Mutational analysis of a nanobody designed against toxin ParE

The target was toxin ParE from the Terrabacteria group.

Target sequence: MFIRITPLALVDLQDIKKYIFAELQNQAAAENTLRKIIAAYKKLADVPFLGSSLATKIDVPTDYRFLISGAYLIFYKIEDRYISISRIIYGKRDYAKILFGELA

Starting nanobody, numbered sequentially along the chain: QVQLQESGGGLVQAGGSLRLSCAASGHTSSNFAIGWFRQAPGKEREFVGAIFVAISLTSYADSVKDRFTISRDNAKNTVYLEMNNLKPEDTAVYYCAAERAYPGLELRPEEVDYWGQGTQVTVSS

Computed backbone of the complex, before any changes:
């Protein structure tokens, strides 16, 4: 399978880079974090089910799966012929709200 | 659609330097990996290096690491390949390549969405 990244996940990567650079003033540290995130989800091309099902962790019907890379959660879906990297979210954020929006 | 146009190829003596440019036009965005492949006569296209545009993260094949540098001019939507300490085995047609929505550190030829026409680099001994 090949991997696609969504526009929102690209923005997530950009935001992570900006945040780490702003906090640490260290471009190498920011780049290393991004390299680890990318390396983690590249494995999905060969092992699509490597991540965990989000449905087992929260009480919402969903086909999202996720990987953990350091402090970050990498949310993805398995499509017909590709893996869609949907969001990359700091693990202590309310990722359910980010993924599904606020329930009425 | 994206169009890629290489320039800067030519003949250079071994040990010399050369800078290739890849100008991107059309419906371009920051979600591309843009990079370079090369093909010597009788060989398969091989990956040289790439930049993940959205985050300015570069990667290189081991054979060119520390001799080649990829950079980008965001204002001109242009990616550069600076080739230093050139060797005769670097002689090849160099192709600019782009893969949308794939932030790979290494591109594979079968996954490339857009190719340039290629530019010849010849390194004389």
């Amino acid at each position: 399978m090949f991997i696609r990244i969504t526009p929102l996940a690209l923005v997530d990567l950009q935001d992570i880079k900006k945040y780490i650079f702003a906090e640490l003033q260290n471009q190498a540290a920011a780049e290393n974090t991004l390299r680890k995130i990318i390396a983690a989800y590249k494995k999905l091309a060969d092992v699509p089910f490597l991540g965990s099902s989000l449905a087992t962790k929260i009480d919402v019907p969903t086909d999202y799966r996720f990987l953990i890379s350091g402090a970050y959660l990498i949310f993805y879906k398995i499509e017909d012929r590709y893996i869609s990297i949907s969001r990359i979210i700091y693990g202590k954020r309310d990722y359910a709200k980010i993924l599904f929006g606020e329930l009425a | 659609q994206v169009q890629l146009q290489e320039s800067g190829g030519g003949l250079v003596q071994a040990g010399g330097s050369l800078r290739l440019s890849c100008a991107a036009s059309g419906h371009t965005s920051s979600n591309f990996a843009i990079g370079w492949f090369r093909q010597a006569p009788g060989k398969e296209r091989e990956f040289v290096g790439a930049i993940f545009v959205a985050i300015s993260l570069t990667s290189y094949a081991d054979s060119v690491k520390d001799r080649f540098t990829i950079s980008r001019d965001n204002a001109k939507n242009t990616v550069y390949l600076e080739m230093n300490n050139l060797k005769p085995e670097d002689t090849a047609v160099y192709y600019c390549a782009a893969e949308r929505a794939y932030p790979g550190l290494e591109l594979r030829p079968e996954e490339v969405d857009y190719w340039g026409q290629g530019t010849q680099v010849t390194v004389s001994s």

All structures and effects on binding were computational predictions, not measurements.

Step 1. The S30D+F52Y+I55P variant was predicted to bind worse than the starting design, which remained the reference. In that design, binder F52 (CDR2) packed against target L10 and I38, while I55 lay against target L13, Q14 and L34 and made a backbone hydrogen bond to K17. S30 (CDR1) only grazed target L10. The variant could not be placed reliably, and no one mutation could be blamed.

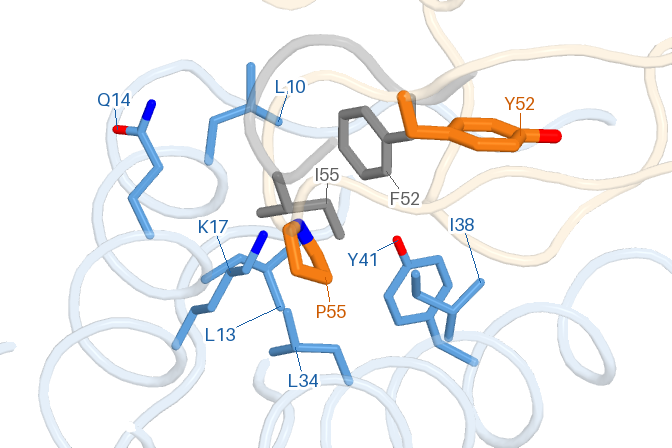
I55P and F52Y, overlaid on the earlier pose, near target L10, L13, Q14 and I38, with old side chains gray, new ones orange and target residues blue. In every panel, a dashed line is a polar contact in that particular model; the text follows the consensus of the predictions, so the two can differ.

Step 2. For R100W, the modelled interface bound about as well as the reference. Neither arginine nor tryptophan at this CDR3 position held a steady contact with the target, and the mutation was not kept.

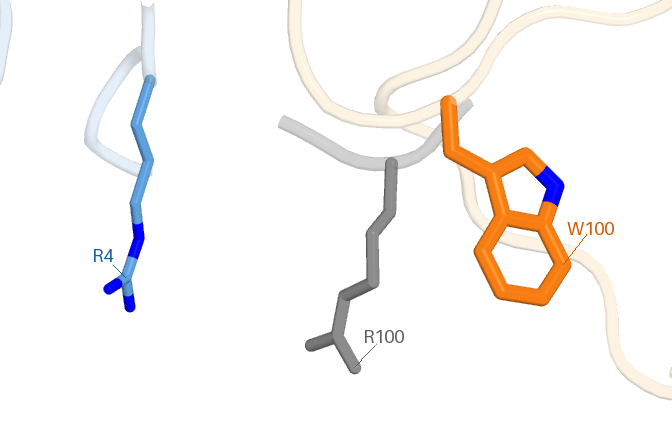
R100W with target R4.

Step 3. Benchmarked against the reference, D113F ranked about equally for predicted binding and was set aside. Neither side chain at this CDR3 position engaged the target steadily. Binder L105 gained a contact with target A39, without evident benefit.

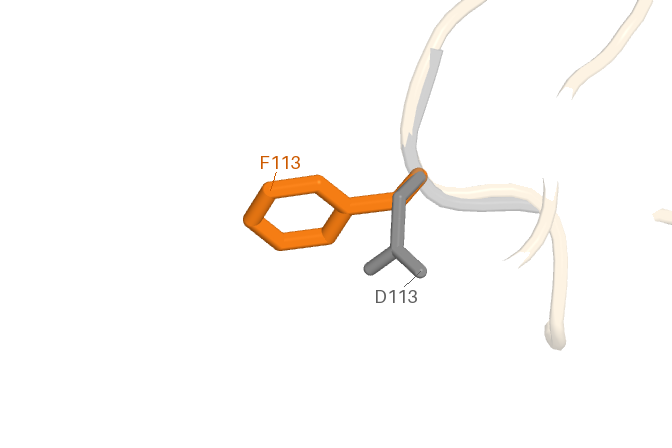
D113F, with the old binder overlaid on the new pose and no target residue close enough to draw.

Step 4. I55K was predicted to weaken binding and was discarded. The variant had no reliable pose. Isoleucine had rested against target L13 and L34, so lysine probably brought a charge onto a hydrophobic patch, and close to the like-charged target K17.

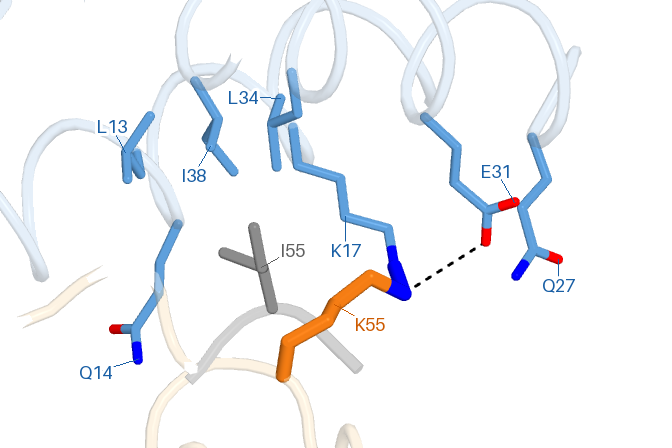
I55K with target L13, Q14, K17, E31 and L34.

Step 5. The S56D+R100Y+D113E variant brought no clear predicted gain or loss, and the reference stood. Binder S56 (CDR2) had lightly touched target K17 and E31, whereas D56 formed a backbone hydrogen bond to K17. Positions 100 and 113 still made no steady contact.

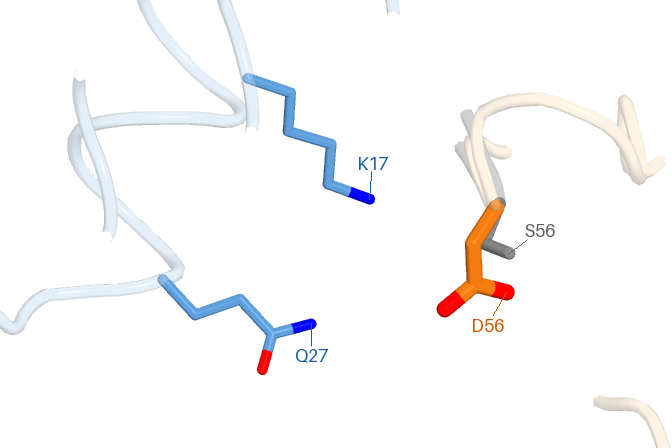
S56D with target K17 and Q27.

Step 6. With A101L, the interface was expected to bind much as before, so alanine stayed. This CDR3 alanine had brushed the target strand at I3, R4 and I5. Leucine only brushed R4 and I5, its extra bulk yielding no firm packing.

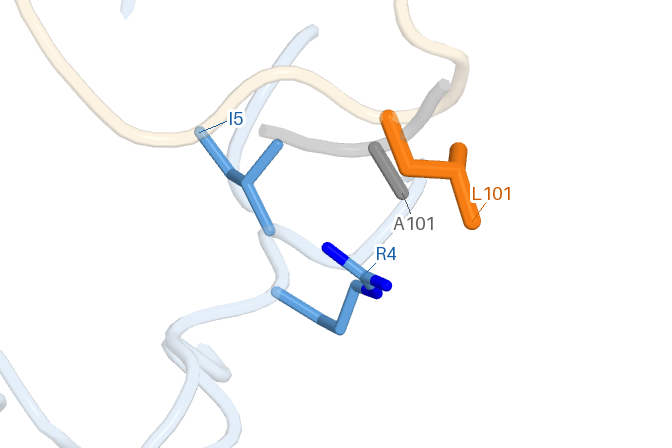
A101L with target R4 and I5.

Step 7. D113W ranked level with the reference for predicted binding and was not adopted. As in step 3, the aromatic ring found no steady partner, although binder L105 again reached target A39.

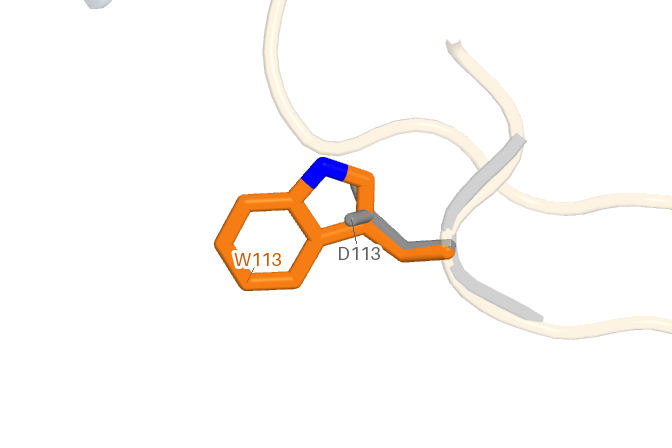
D113W, with the old binder overlaid on the new pose and no target residue within drawing range.

Step 8. I55G+R100H+Y102G weakened predicted binding and was rejected. No dependable pose emerged. Glycine removed the side chain that had packed on target L13, Q14 and L34, a plausible cause given step 4. However, binder Y102 (CDR3), which had skimmed target I3, I5 and K42, lost its ring at the same time.

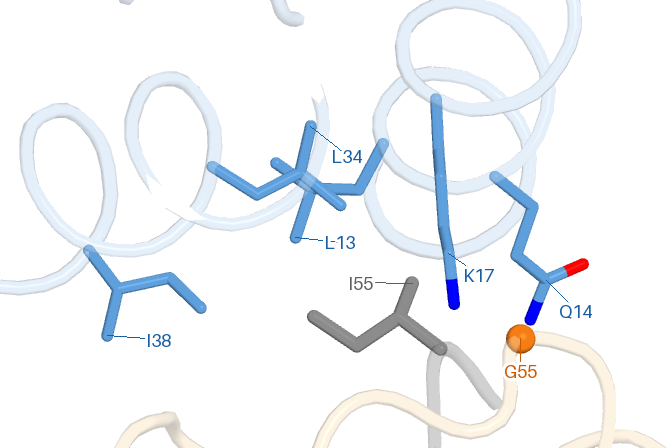
I55G with target L13, Q14, K17, L34 and I38.

Step 9. The L105W variant was computed to bind worse and was dropped. Binder L105 (CDR3) had packed against target I38, and with tryptophan the complex could not be modelled with confidence. The rigid indole may have been too bulky for this spot on the target helix.

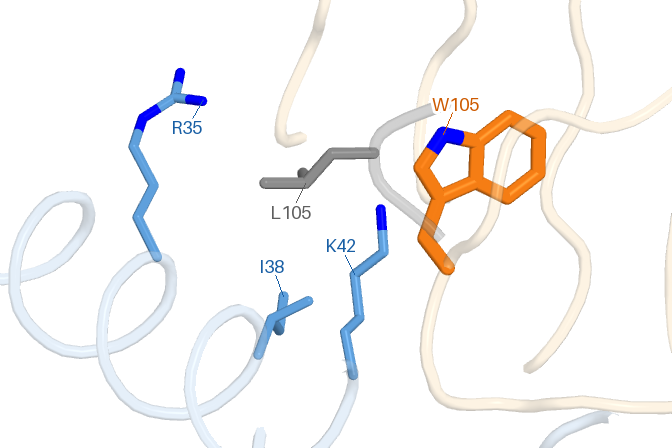
L105W, overlaid on the earlier pose, with target R35, I38 and K42.

Step 10. For A101M+Y102M+E111Y, predicted binding was essentially unchanged, as was the reference. Binder M102 packed on target I3, which tyrosine had only skimmed, but M101 merely grazed target R4. In CDR3, Y111 also lost the faint contact that glutamate had made with target F2.

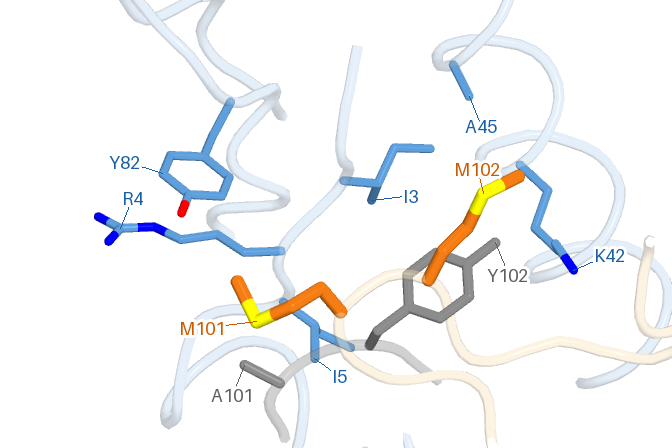
Y102M and A101M with target I3, R4, I5 and K42.

Step 11. Against the reference, A54S+Y102K+L105E ranked lower for predicted binding and was abandoned. Binder A54 (CDR2) had packed on target L10 and made a backbone hydrogen bond to Q14. The variant, which lacked a trustworthy pose, put polar or charged groups where the binder had met target L10, I3, I5 and I38. That mismatch may explain the loss, though the three effects were not separated.

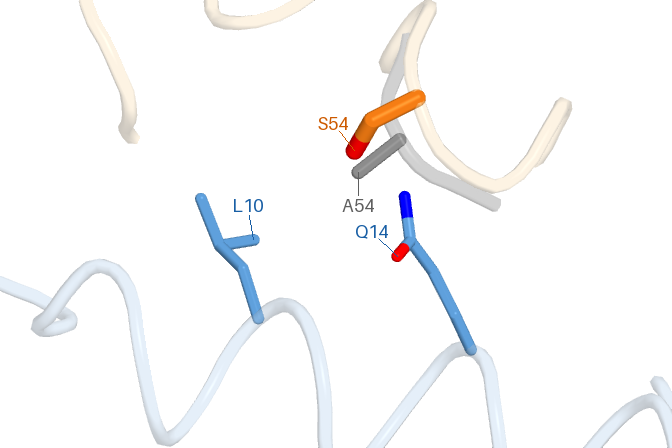
A54S with target L10 and Q14.

Step 12. A101G+Y102F+E111R was predicted to strengthen binding and became the reference. Binder G101 lost alanine's light contacts with the target strand, F102 touched only target I5, lightly, and R111 grazed target F2 as glutamate had. These sparse contacts did not explain the gain, and no mutation could be credited individually.

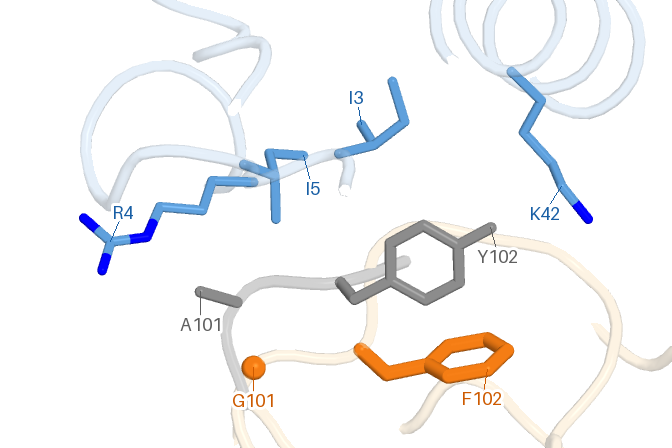
Y102F and A101G with target I3, R4, I5 and K42.

Step 13. The F52Y variant was expected to bind worse than the new reference and was not retained. Phenylalanine had packed on target L10 and I38, whereas tyrosine kept no steady contact. The added hydroxyl was probably unwelcome among these aliphatic side chains, which may also have contributed in step 1.

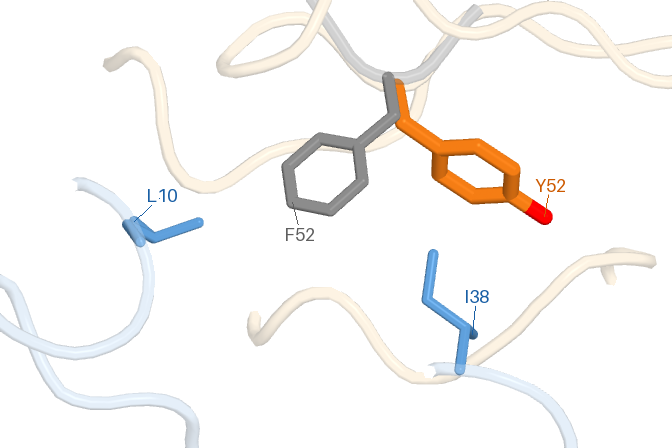
F52Y with target L10 and I38.

Step 14. With F52W, the interface was predicted to bind far better, and this variant became the reference. Tryptophan kept the contacts with target L10 and I38 and added I5 and L13. Its broad ring apparently filled the hydrophobic surface between the strand and helices more completely, suggesting that tyrosine's difficulty had not been size alone. Binder L105 also shifted from target I38 to I3 and K42.

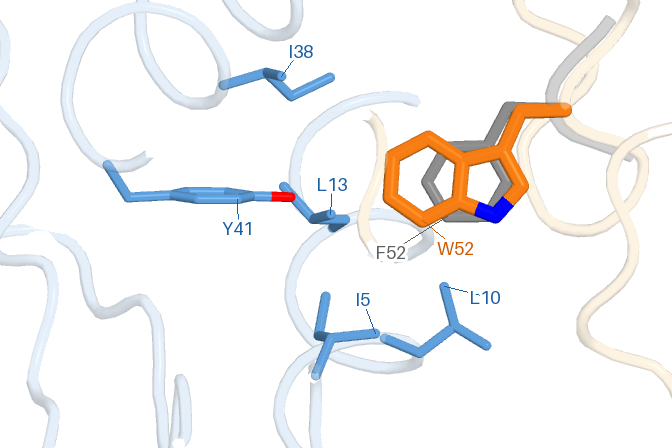
F52W with target I5, L10, L13, I38 and Y41.

Step 15. S29I+S30R+P103A ranked below the reference for predicted binding and was discarded. Binder P103 (CDR3) had packed on target I3 and made a backbone hydrogen bond to Y41. Alanine kept both and added packing on R4, I5 and Y41, but binder L105 returned from target I3 and K42 to I38. In CDR1, I29 made no steady contact, R30 brushed target Q14, and N31 lost its packing on target L10, possibly offsetting the new contacts.

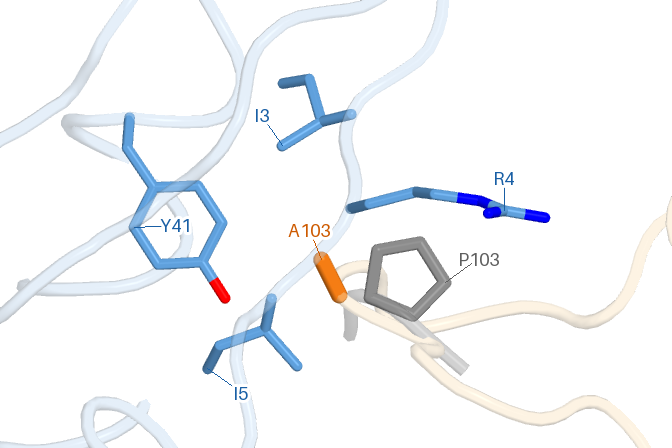
P103A with target I3, R4, I5 and Y41.

Step 16. S30R alone left predicted binding about as it was and was not carried forward. Serine had made no steady contact, and arginine only grazed target L10. By itself, it was therefore an unlikely cause of the loss in step 15.

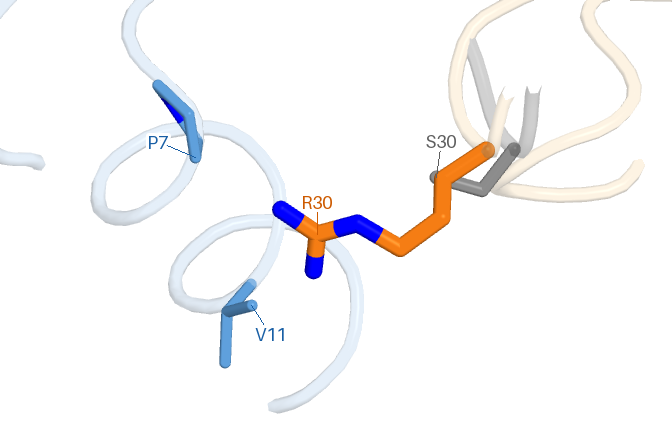
S30R with target P7 and V11.

Step 17. The S30R+I34M+P103A variant showed neither a clear gain nor a loss in predicted binding, leaving the reference in place. Binder R30 and M34 (CDR1) had no steady target contact. A103 packed on target I3, R4 and I5 and kept the bond to Y41, while L105 again moved to target I38. Binder N31 held its contact this time, hinting that S29I had disturbed CDR1 in step 15.

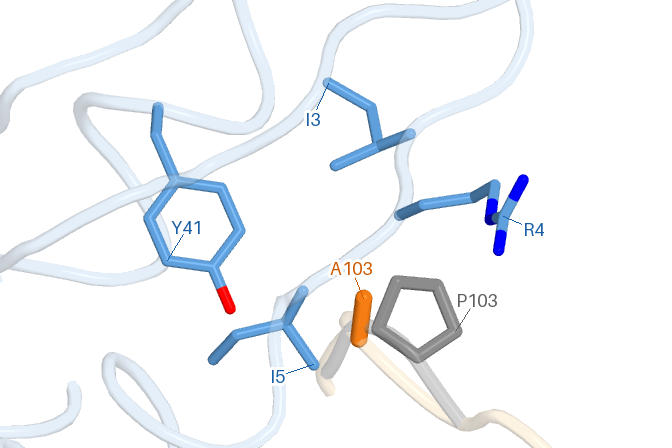
P103A beside target I3, R4, I5 and Y41.

Step 18. For A33L+I34M+P103A, the modelled interface bound worse, and the reference was kept. Binder positions 33 and 34 made no steady target contact before or after. A103 packed on target I3, R4 and Y41, retaining the hydrogen bond, and L105 shifted as in step 17. Because that step had tolerated I34M and P103A, suspicion fell on A33L, whose bulk may have crowded neighboring binder loops.

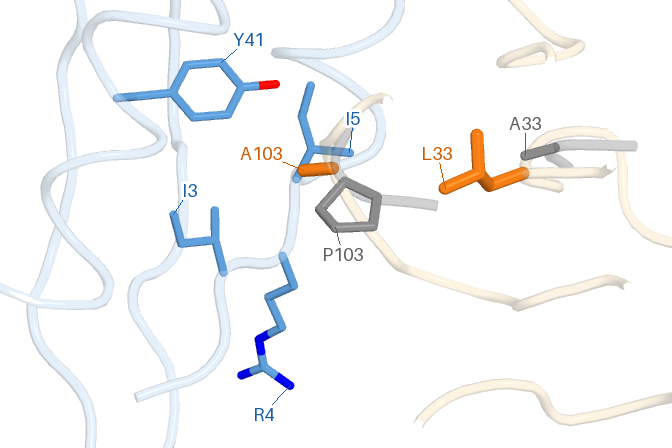
P103A and A33L with target I3, R4, I5 and Y41.

The best design was that of step 14, carrying F52W+A101G+Y102F+E111R. It had a confidently modelled interface and was predicted to bind far better than the start.

Final sequence: QVQLQESGGGLVQAGGSLRLSCAASGHTSSNFAIGWFRQAPGKEREFVGAIWVAISLTSYADSVKDRFTISRDNAKNTVYLEMNNLKPEDTAVYYCAAERGFPGLELRPERVDYWGQGTQVTVSS

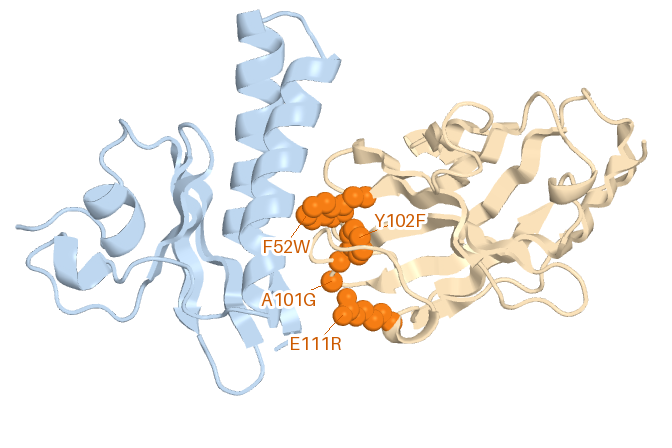
The final complex, with the target pale blue, the binder pale orange and side chains differing from the start as orange spheres.

Overall, the predictions favored hydrophobic packing led by CDR2. Binder position 52 did best with tryptophan, spanning target I5, L10, L13 and I38. Position 55 suited isoleucine against target L13 and Q14, while A54 and N31 lay on target L10, and L57 on target E31 and R35. Backbone hydrogen bonds ran from binder A54 to target Q14, from I55 and S56 to K17, and from T58 to R35. In CDR3, the predictions favored keeping a compact residue at 103, against target I3 and bonded to Y41, and leucine at 105, against target I3 and K42. G101, F102 and R111 were supported only as a set.

The predictions disfavored tyrosine at 52, lysine at 55 and tryptophan at 105. Combinations containing proline or glycine at 55, polar replacements at 54, 102 and 105, or larger residues at 29 or 33 also fared worse, with less certain attribution. Aromatic residues at 100 or 113, which lacked steady target contacts, offered no predicted advantage.